User: How does an antibody grip a site where greasy side chains sit among charged ones and exposed backbone? The target is the tRNA-binding domain of methionine--tRNA ligase from Methanothrix thermoacetophila, and the binder is an antibody Fv.

Target: QFKALDLRVGTVLEAERIKGSDKLLRLIVDIGEKRQIVAGIAKMYKPEELVGRQVVVVANLEPVKIFGVESRGMLLAADINGDAVLLKPDKEVPAGCGIR

Starting design: VH: QVQLVQSGAEVKKPGASVKVSCKASGYIFILNVPHWVRQAPGQGLEWMGRIIIYLDLTKYAPRLQDRVTMTRDTSTSTVYMELSSLRSEDTAVYYCARGRLEYNSIAYWGQGTTVTVSS VL: DVVMTQSPLSLPVTLGQPASISCKSSQSLLDSNGITRLNWFQQRPGQSPRRLIYEASNLDSGVPDRFSGSGSGTDFTLKISRVEAEDVGVYYCMQNLDDVYTFGQGTRLEIK

Here is the predicted structure of the unmutated complex.
């Protein structure tokens, strides 16, 4: 099950709020290629603090459209009573690094 | 192994509500995008909606959106579909189906739950 | 909503002969990534539906290669090269282009 996931480290290149939602952000993430991802993290993170941050991405999900925005991945987070706290590498690594 | 196990058959009167459950196993639940599809006797398949588990975000068929609610419980790996203000035309088999992972929506289907609405 | 129209609605076929089912959509099913969002399902009598084809032409795992899908834009075809007794059932196309999915009305395949 776990080995079926394509997990990558990504670096956030762009982040912005999605019109029509107060909980969703649109991100462009470098995982060795650029990926558009919709993430439900606006409660815990403002767009400006995300640019340049490293994250962990599930990269092999089927795309979904959300408010007209295509999402091609999911960010991994620790769940603290419904609040999402993003996972990241302990040390900086090249974007697109795999996870084992 | 992927398994989608649905709750048992229900008989309801017009005007009531029904809540059908679908328990997922064999996958990481948070990554799923479950769909609900129903089929009236002798009729075709009707897509009802889906929920993106990790976003807790629903989308419903426009024809049903005033009466359908989909929810999830991550602690039990279970999704629910509730249909209110039942009518005789809501008599159908209700299927949950798994979306997302690998390449495709609606690849794995539950066994179906028969809901009968009669006076 | 995208309207999906199948033809024929009833398809009697002699064992061993080919079968062909048409599906037309009210708008193009080609997404912004160049992927055609058209699926085919089979429902045998008394069973849950089973996916046969995704992305218009890709055969799902475990589906016999006598099934094939083709088409683009708004016109799609499911073919069975040699119909077998186990192929009896109803076949549905479905579009997943956007966030509202819709099925065709179904084609009942029967052995005559």
């Amino acid at each position: 099950q776990f080995k079926a996931l394509d997990l990558r480290v990504g670096t956030v290149l762009e982040a912005e709020r999605i019109k029509g939602s107060d909980k969703l952000l649109r991100l462009i993430v470098d995982i060795g290629e650029k990926r558009q991802i919709v993430a439900g993290i606006a409660k815990m993170y403002k767009p400006e603090e995300l640019v340049g941050r490293q994250v962990v991405v599930v990269a092999n999900l089927e795309p979904v459209k959300i408010f007209g925005v295509e999402s091609r991945g999911m960010l991994l987070a620790a769940d603290i009573n419904g609040d999402a706290v993003l996972l990241k590498p302990d040390k900086e690594v090249p974007a697109g690094c795999g996870i084992r | 192994q992927v398994q989608l196990v649905q709750s048992g058959a229900e008989v309801k009167k017009p005007g009531a509500s029904v809540k059908v459950s679908c328990k997922a196993s064999g996958y990481i639940f948070i990554l799923n995008v479950p769909h609900w599809v129903r089929q009236a006797p002798g009729q075709g398949l009707e897509w009802m909606g889906r929920i993106i588990i990790y976003l807790d975000l629903t989308k419903y068929a426009p024809r049903l959106q005033d009466r359908v609610t989909m929810t999830r419980d991550t602690s039990t790996s279970t999704v629910y579909m509730e249909l209110s203000s039942l009518r005789s035309e809501d008599t159908a088999v209700y299927y949950c189906a798994r979306g997302r992972l690998e390449y495709n929506s609606i690849a794995y289907w539950g066994q179906g739950t028969t809901v009968t609405v009669s006076s | 909503d995208v309207v999906m129209t199948q033809s024929p609605l009833s398809l009697p076929v002699t064992l061993g002969q080919p079968a062909s089912i048409s599906c037309k959509s009210s708008q193009s099913l080609l997404d912004s990534n160049g992927i055609t969002r058209l699926n085919w399902f089979q429902q045998r009598p008394g069973q849950s539906p089973r996916r046969l084809i995704y992305e218009a032409s890709n055969l799902d795992s475990g589906v016999p290669d006598r099934f094939s899908g083709s088409g683009s834009g708004t016109d799609f075809t499911l073919k069975i090269s040699r119909v077998e007794a186990e192929d009896v059932g109803v076949y549905y196309c479905m579009q997943n282009l956007d966030d509202v999915y819709t099925f065709g009305q179904g084609t009942r395949l029967e052995i005559k």

Reply: It has to cover the nonpolar surface while finding partners for the polar groups it takes out of water. At the start, heavy-chain residues rest against target Leu5, Leu61, Val64, Ile66 and Met74, and hydrogen bonds reach target Glu62 and Glu70. All structures and outcomes here are computed, with nothing measured experimentally. Numbering is sequential along each chain.

User: What happens in the first round, with heavy-chain arginine 50 to lysine?

Reply: It gives a predicted loss, so Arg50 stays. The arginine grazes target Lys65, whereas the lysine finds no lasting partner. Heavy-chain Leu57 picks up target Lys23 and Leu24, which does not compensate. Arginine's longer reach and broader hydrogen-bonding group may matter here.

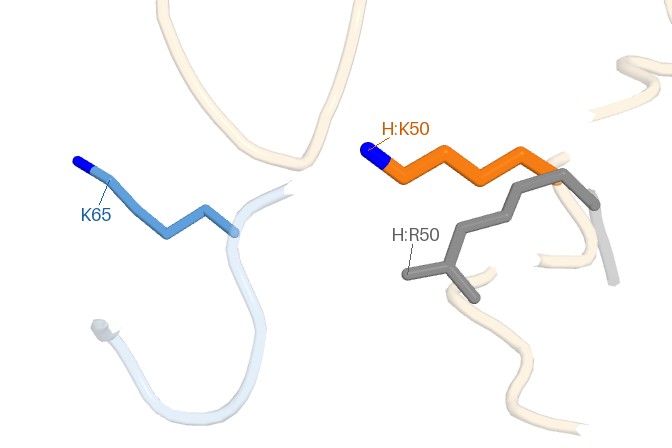
Heavy-chain arginine 50 to lysine near target Lys65, with the old side chain gray, the new one orange and the target's residues blue. Here and below, any dashes link polar atoms that lie close in one sampled model; the description keeps to bonds found in a majority of the models.

User: And heavy-chain tyrosine 54 to valine?

Reply: The predicted loss is large, and the mutation is dropped. Tyr54 lies against target Met74, but with valine the binder cannot be placed reliably. A short, branched side chain plausibly fails to replace a ring against methionine, though there are no trustworthy new contacts to confirm that.

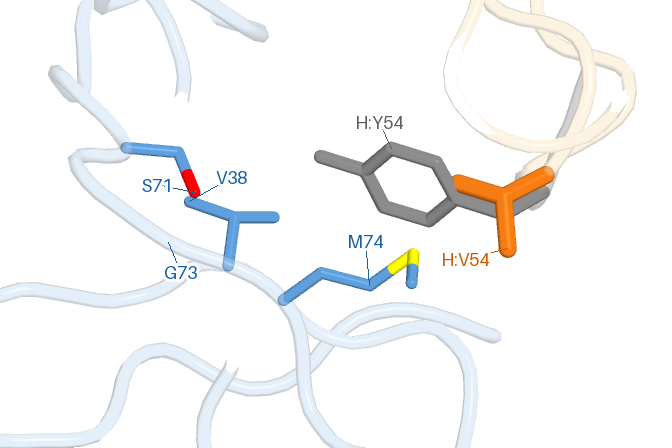
Heavy-chain tyrosine 54 to valine, with target Val38, Ser71, Gly73 and Met74.

User: What about heavy-chain tyrosine 54 to histidine together with light-chain aspartate 99 to glutamate?

Reply: The pair brings a predicted gain and becomes the best design so far. His54 keeps a ring on target Met74. Where Asp99 only brushes target Lys65, the longer Glu99 lies along Lys65 and Ile66 and hydrogen-bonds to the backbone of Phe67. Heavy-chain Leu55 also meets target Leu24, and heavy-chain Leu101 forms a backbone-to-backbone hydrogen bond with target Glu62. Since the mutations arrive together, neither can take the credit alone.

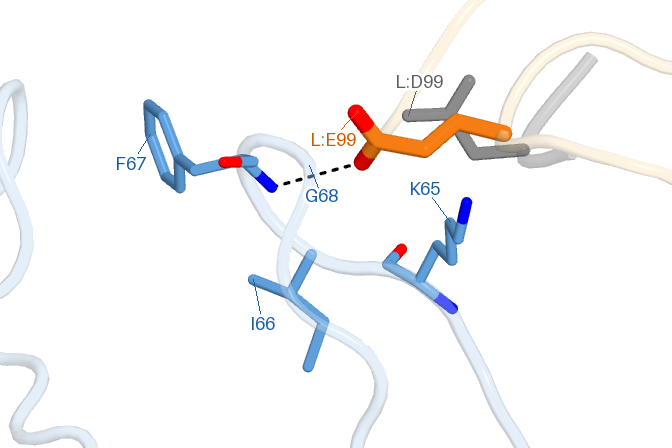
Light-chain aspartate 99 to glutamate, with target Lys65, Ile66, Phe67 and Gly68.

User: How does heavy-chain leucine 101 to aspartate fare?

Reply: The prediction is essentially unchanged, and leucine is kept. Its packing against target Ala4 and Leu61 and its backbone bond to Glu62 give way to faint contact with Leu61, Glu62 and Pro63. Heavy-chain Val33 meanwhile engages target Glu62 and Val64, which may offset what is lost.

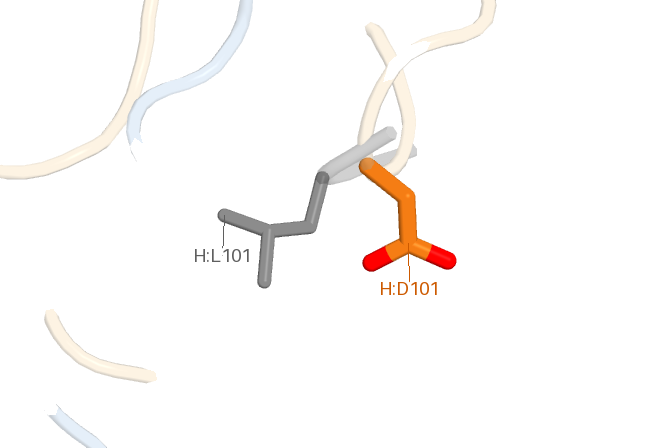
Heavy-chain leucine 101 to aspartate, with the old binder laid onto the new pose.

User: What does heavy-chain asparagine 32 to histidine do?

Reply: It yields a predicted gain and is carried forward. Asn32 has no stable contact with the target, while His32 hydrogen-bonds to target Glu62. The backbones of heavy-chain Leu31 and Val33 now bond to that residue too. Some contacts go, including a bond from heavy-chain Arg50 to the backbone of target Lys65, but surrounding Glu62 with partners seems to be worth more.

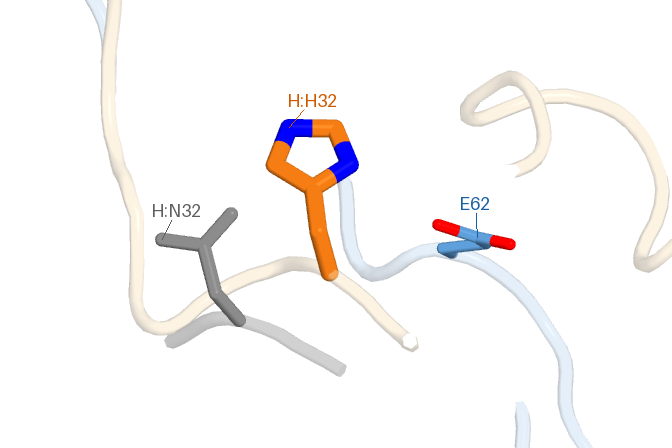
Heavy-chain asparagine 32 to histidine, with target Glu62.

User: And reversing a charge, with heavy-chain arginine 100 to aspartate?

Reply: A predicted gain follows, making this the best design so far. Both side chains merely skim target Glu62 and Pro63, so direct contacts do not explain it. Elsewhere, heavy-chain Arg50 regains its bond to the backbone of target Lys65, while heavy-chain Gly99 loses a backbone bond to target Glu62 and light-chain Arg37 loses a salt bridge to target Glu70. The effect may be indirect, through the loop's shape.

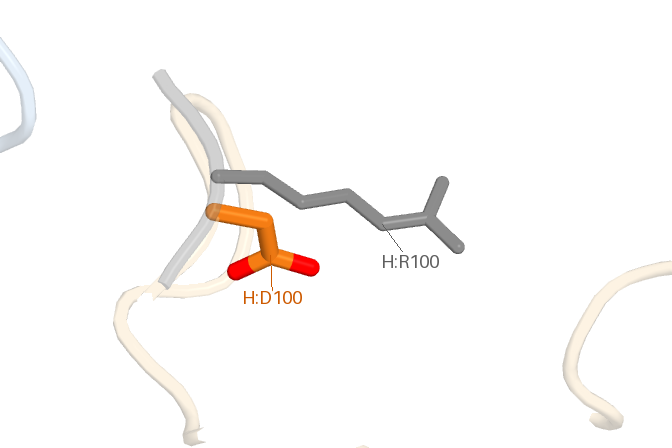
A close-up of heavy-chain arginine 100 to aspartate.

User: What comes of heavy-chain leucine 31 to tyrosine?

Reply: This round ends in a predicted loss, and Leu31 remains. Tyrosine preserves the contact with target Leu5 and the backbone bond to Glu62, and also reaches Val58, Asn60 and Leu61. However, heavy-chain Ile28 comes off target Ala4. The bulky ring may disturb neighboring packing, so touching more of the target need not help.

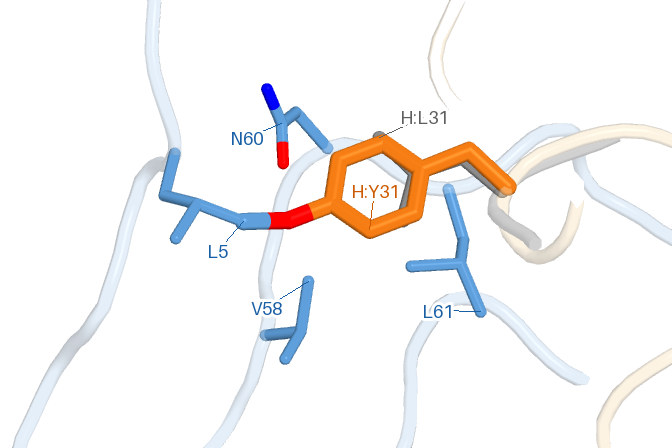
Heavy-chain leucine 31 to tyrosine, with target Leu5, Val58, Asn60 and Leu61.

User: How about heavy-chain aspartate 100 to tyrosine?

Reply: That causes a large predicted loss, so Asp100 stays. The binder shifts, and the tyrosine grazes target Ala4 instead of Glu62 and Pro63. Heavy-chain Ile28 leaves target Ala4 and Leu5, and heavy-chain Leu31 loses its backbone bond to target Glu62. New contacts, such as a backbone bond between heavy-chain Glu102 and target Asn60, do not rescue it. A large, rigid ring probably fits poorly in the earlier arrangement.

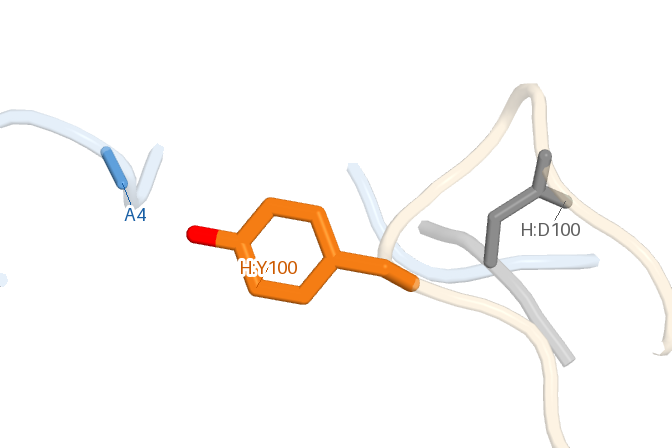
Heavy-chain aspartate 100 to tyrosine near target Ala4, with the old binder laid onto the new pose.

User: What is the result of heavy-chain leucine 57 to isoleucine?

Reply: No real change is predicted, and Leu57 is retained. Leucine lightly touches target Leu24 and Ile66, while isoleucine settles against Leu24. Light-chain Glu99 also adds a bond to the backbone of target Gly68. These similar nonpolar side chains appear interchangeable here.

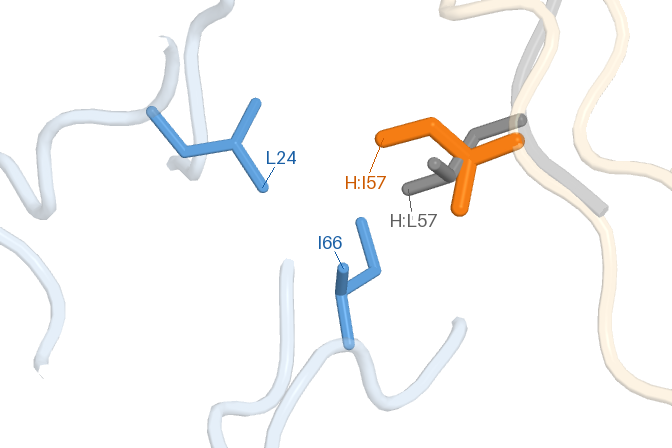
Heavy-chain leucine 57 to isoleucine, with target Leu24 and Ile66.

User: And heavy-chain isoleucine 52 to valine?

Reply: Valine produces a predicted gain and joins the best design so far. Like isoleucine, it sits against target Val64 and Ile66. In addition, heavy-chain His32 now presses on target Glu62, and heavy-chain Leu57 on target Leu24. Trimming a carbon may let neighbors settle closer while preserving the hydrophobic contact.

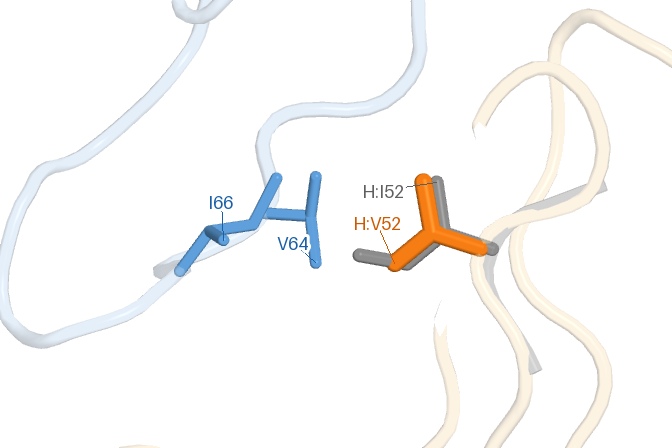
Heavy-chain isoleucine 52 to valine, with target Val64 and Ile66.

User: What happens with heavy-chain asparagine 104 to arginine?

Reply: The prediction stays level, so asparagine is kept. Asn104 rests on target Pro63 and hydrogen-bonds to its backbone. Arginine gives up that bond, stretches across target Pro63, Val64 and Lys65, and forms a salt bridge with Glu70. It also puts positive charge beside Lys65, and heavy-chain Leu101 loses its packing on target Asn60 and Leu61. These effects may cancel.

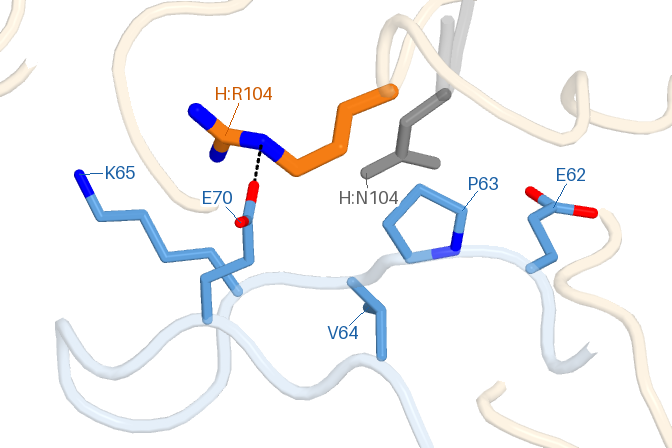
Heavy-chain asparagine 104 to arginine, with target Glu62, Pro63, Val64, Lys65 and Glu70.

User: How does heavy-chain leucine 55 to asparagine turn out?

Reply: It registers a predicted loss and is set aside. Leucine brushes target Val38, Gly40 and Ile66, while asparagine brushes only Ile66. Packing also lapses between heavy-chain Val52 and target Ile66, and between heavy-chain His32 and target Glu62. Even a lightly engaged leucine may support a nonpolar patch in a way that a polar amide cannot.

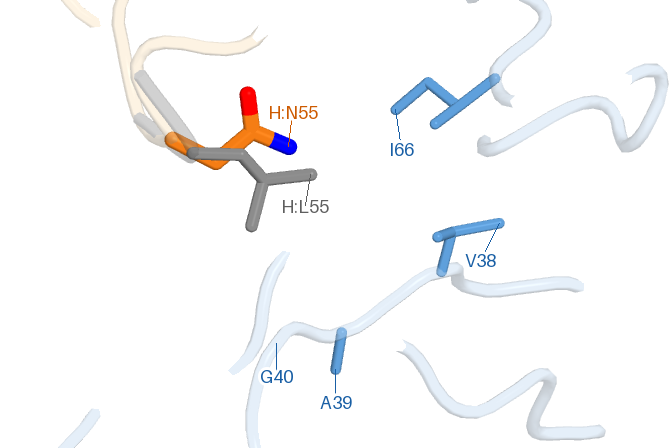
Heavy-chain leucine 55 to asparagine, with target Val38, Ala39, Gly40 and Ile66.

User: What about light-chain aspartate 98 to glutamine?

Reply: Neither a gain nor a loss is predicted, and Asp98 stays. Its salt bridge to target Lys65 disappears, and glutamine makes no persistent contact. Heavy-chain Arg50 gains packing on target Val64, which may compensate, or the bridge may be worth little once the cost of shedding water is paid.

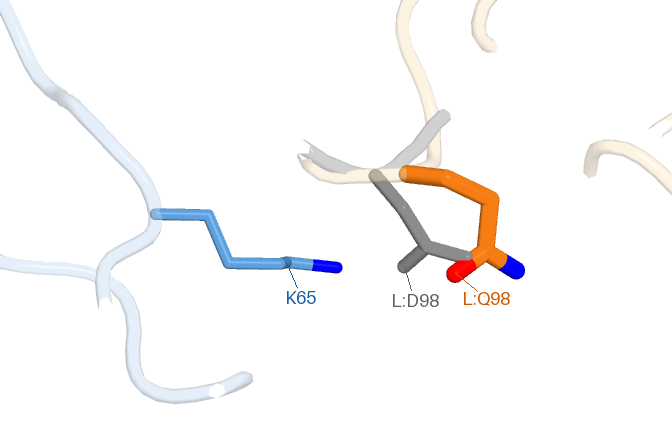
Light-chain aspartate 98 to glutamine, with target Lys65.

User: And heavy-chain aspartate 100 to asparagine combined with heavy-chain leucine 101 to glutamate?

Reply: Together they are predicted to be about neutral, and neither is adopted. Asn100 skims target Glu62 and Pro63 just as aspartate does. Glu101 trades leucine's packing on target Asn60 and Leu61 for glancing contact with Leu61, Glu62 and Pro63. Small size may matter more than charge at position 100, though the paired mutation leaves that uncertain.

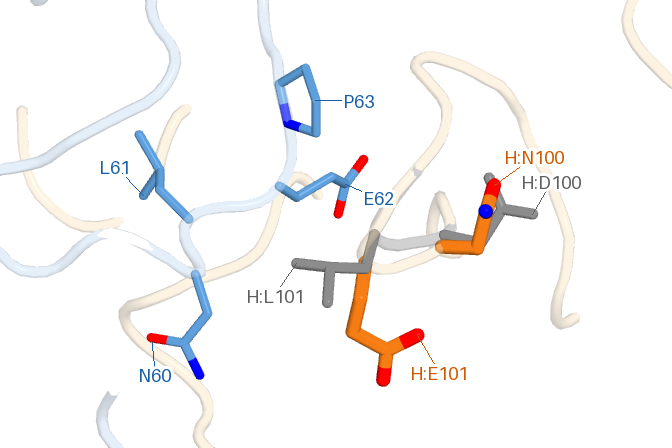
Heavy-chain aspartate 100 to asparagine and leucine 101 to glutamate, with target Asn60, Leu61, Glu62 and Pro63.

User: What does heavy-chain glutamate 102 to lysine do?

Reply: It leaves the prediction much the same, so Glu102 remains. Neither side chain holds on to the target, which probably explains why reversing the charge matters so little.

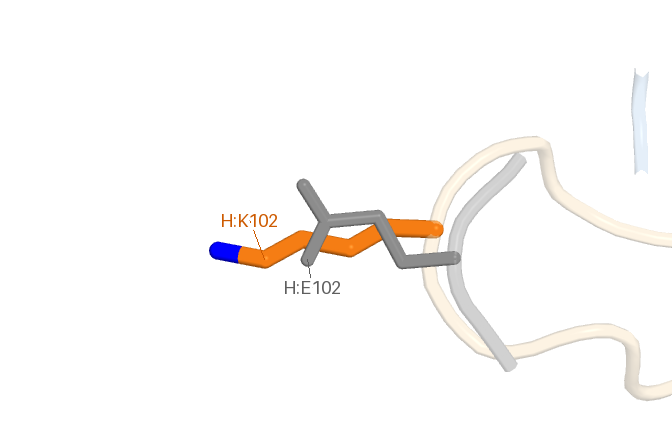
A close-up of heavy-chain glutamate 102 to lysine.

User: How does heavy-chain leucine 101 to aspartate fare on the present design?

Reply: Once again the predicted result is a tie, and leucine stays. Packing on target Asn60 and Leu61 fades to light contact with Leu61, Glu62 and Pro63, while heavy-chain Leu57 moves from target Leu24 to Ile66. The packing of Leu101 appears dispensable.

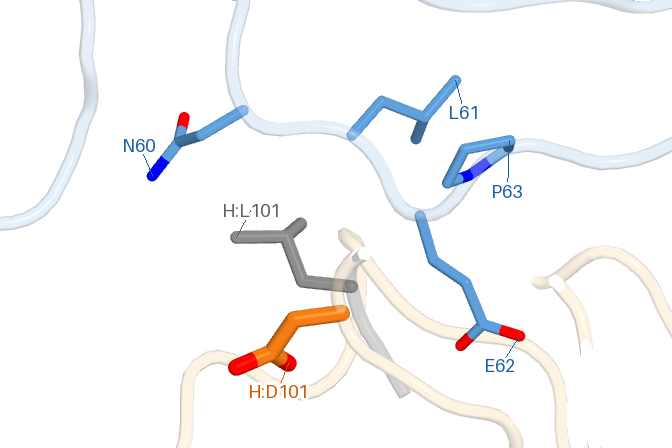
Heavy-chain leucine 101 to aspartate, with target Asn60, Leu61, Glu62 and Pro63.

User: Which design is best overall?

Reply: It is the one combining heavy-chain asparagine 32 to histidine, isoleucine 52 to valine, tyrosine 54 to histidine and arginine 100 to aspartate with light-chain aspartate 99 to glutamate. It shows a large predicted gain over the start, and its interface is modelled with confidence.

Final design: VH: QVQLVQSGAEVKKPGASVKVSCKASGYIFILHVPHWVRQAPGQGLEWMGRIVIHLDLTKYAPRLQDRVTMTRDTSTSTVYMELSSLRSEDTAVYYCARGDLEYNSIAYWGQGTTVTVSS VL: DVVMTQSPLSLPVTLGQPASISCKSSQSLLDSNGITRLNWFQQRPGQSPRRLIYEASNLDSGVPDRFSGSGSGTDFTLKISRVEAEDVGVYYCMQNLDEVYTFGQGTRLEIK

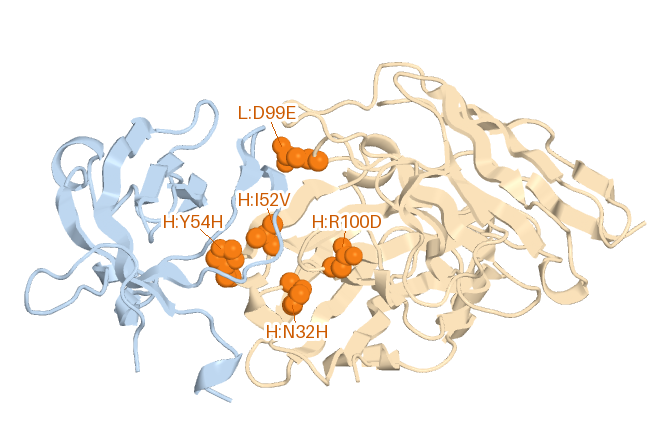
The whole final complex, with the target pale blue, the binder pale orange and the side chains that differ from the start as orange spheres.

User: So what does this target want from a binder?

Reply: The predictions favor hydrogen bonds along the target stretch from Glu62 to Phe67, flanked by nonpolar packing. Heavy-chain His32 and the backbones of its neighbors surround target Glu62. Heavy-chain Asn104, heavy-chain Arg50 and light-chain Glu99 bond to the target backbone at Pro63, Lys65 and Phe67, respectively.

For packing, they favor aliphatic residues at heavy-chain positions 28 and 31 against target Leu5, a compact valine at 52 against target Val64 and Ile66, a ring at 54 against target Met74, and leucine at 55. Heavy-chain position 100 does best small and polar. Heavy-chain positions 57, 101, 102 and 104 and light-chain position 98 tolerate the substitutions tried, and adding or removing a salt bridge at the last two makes little predicted difference.

On the heavy chain, the predictions argue against tyrosine at 31 or 100, lysine at 50, valine at 54 and asparagine at 55.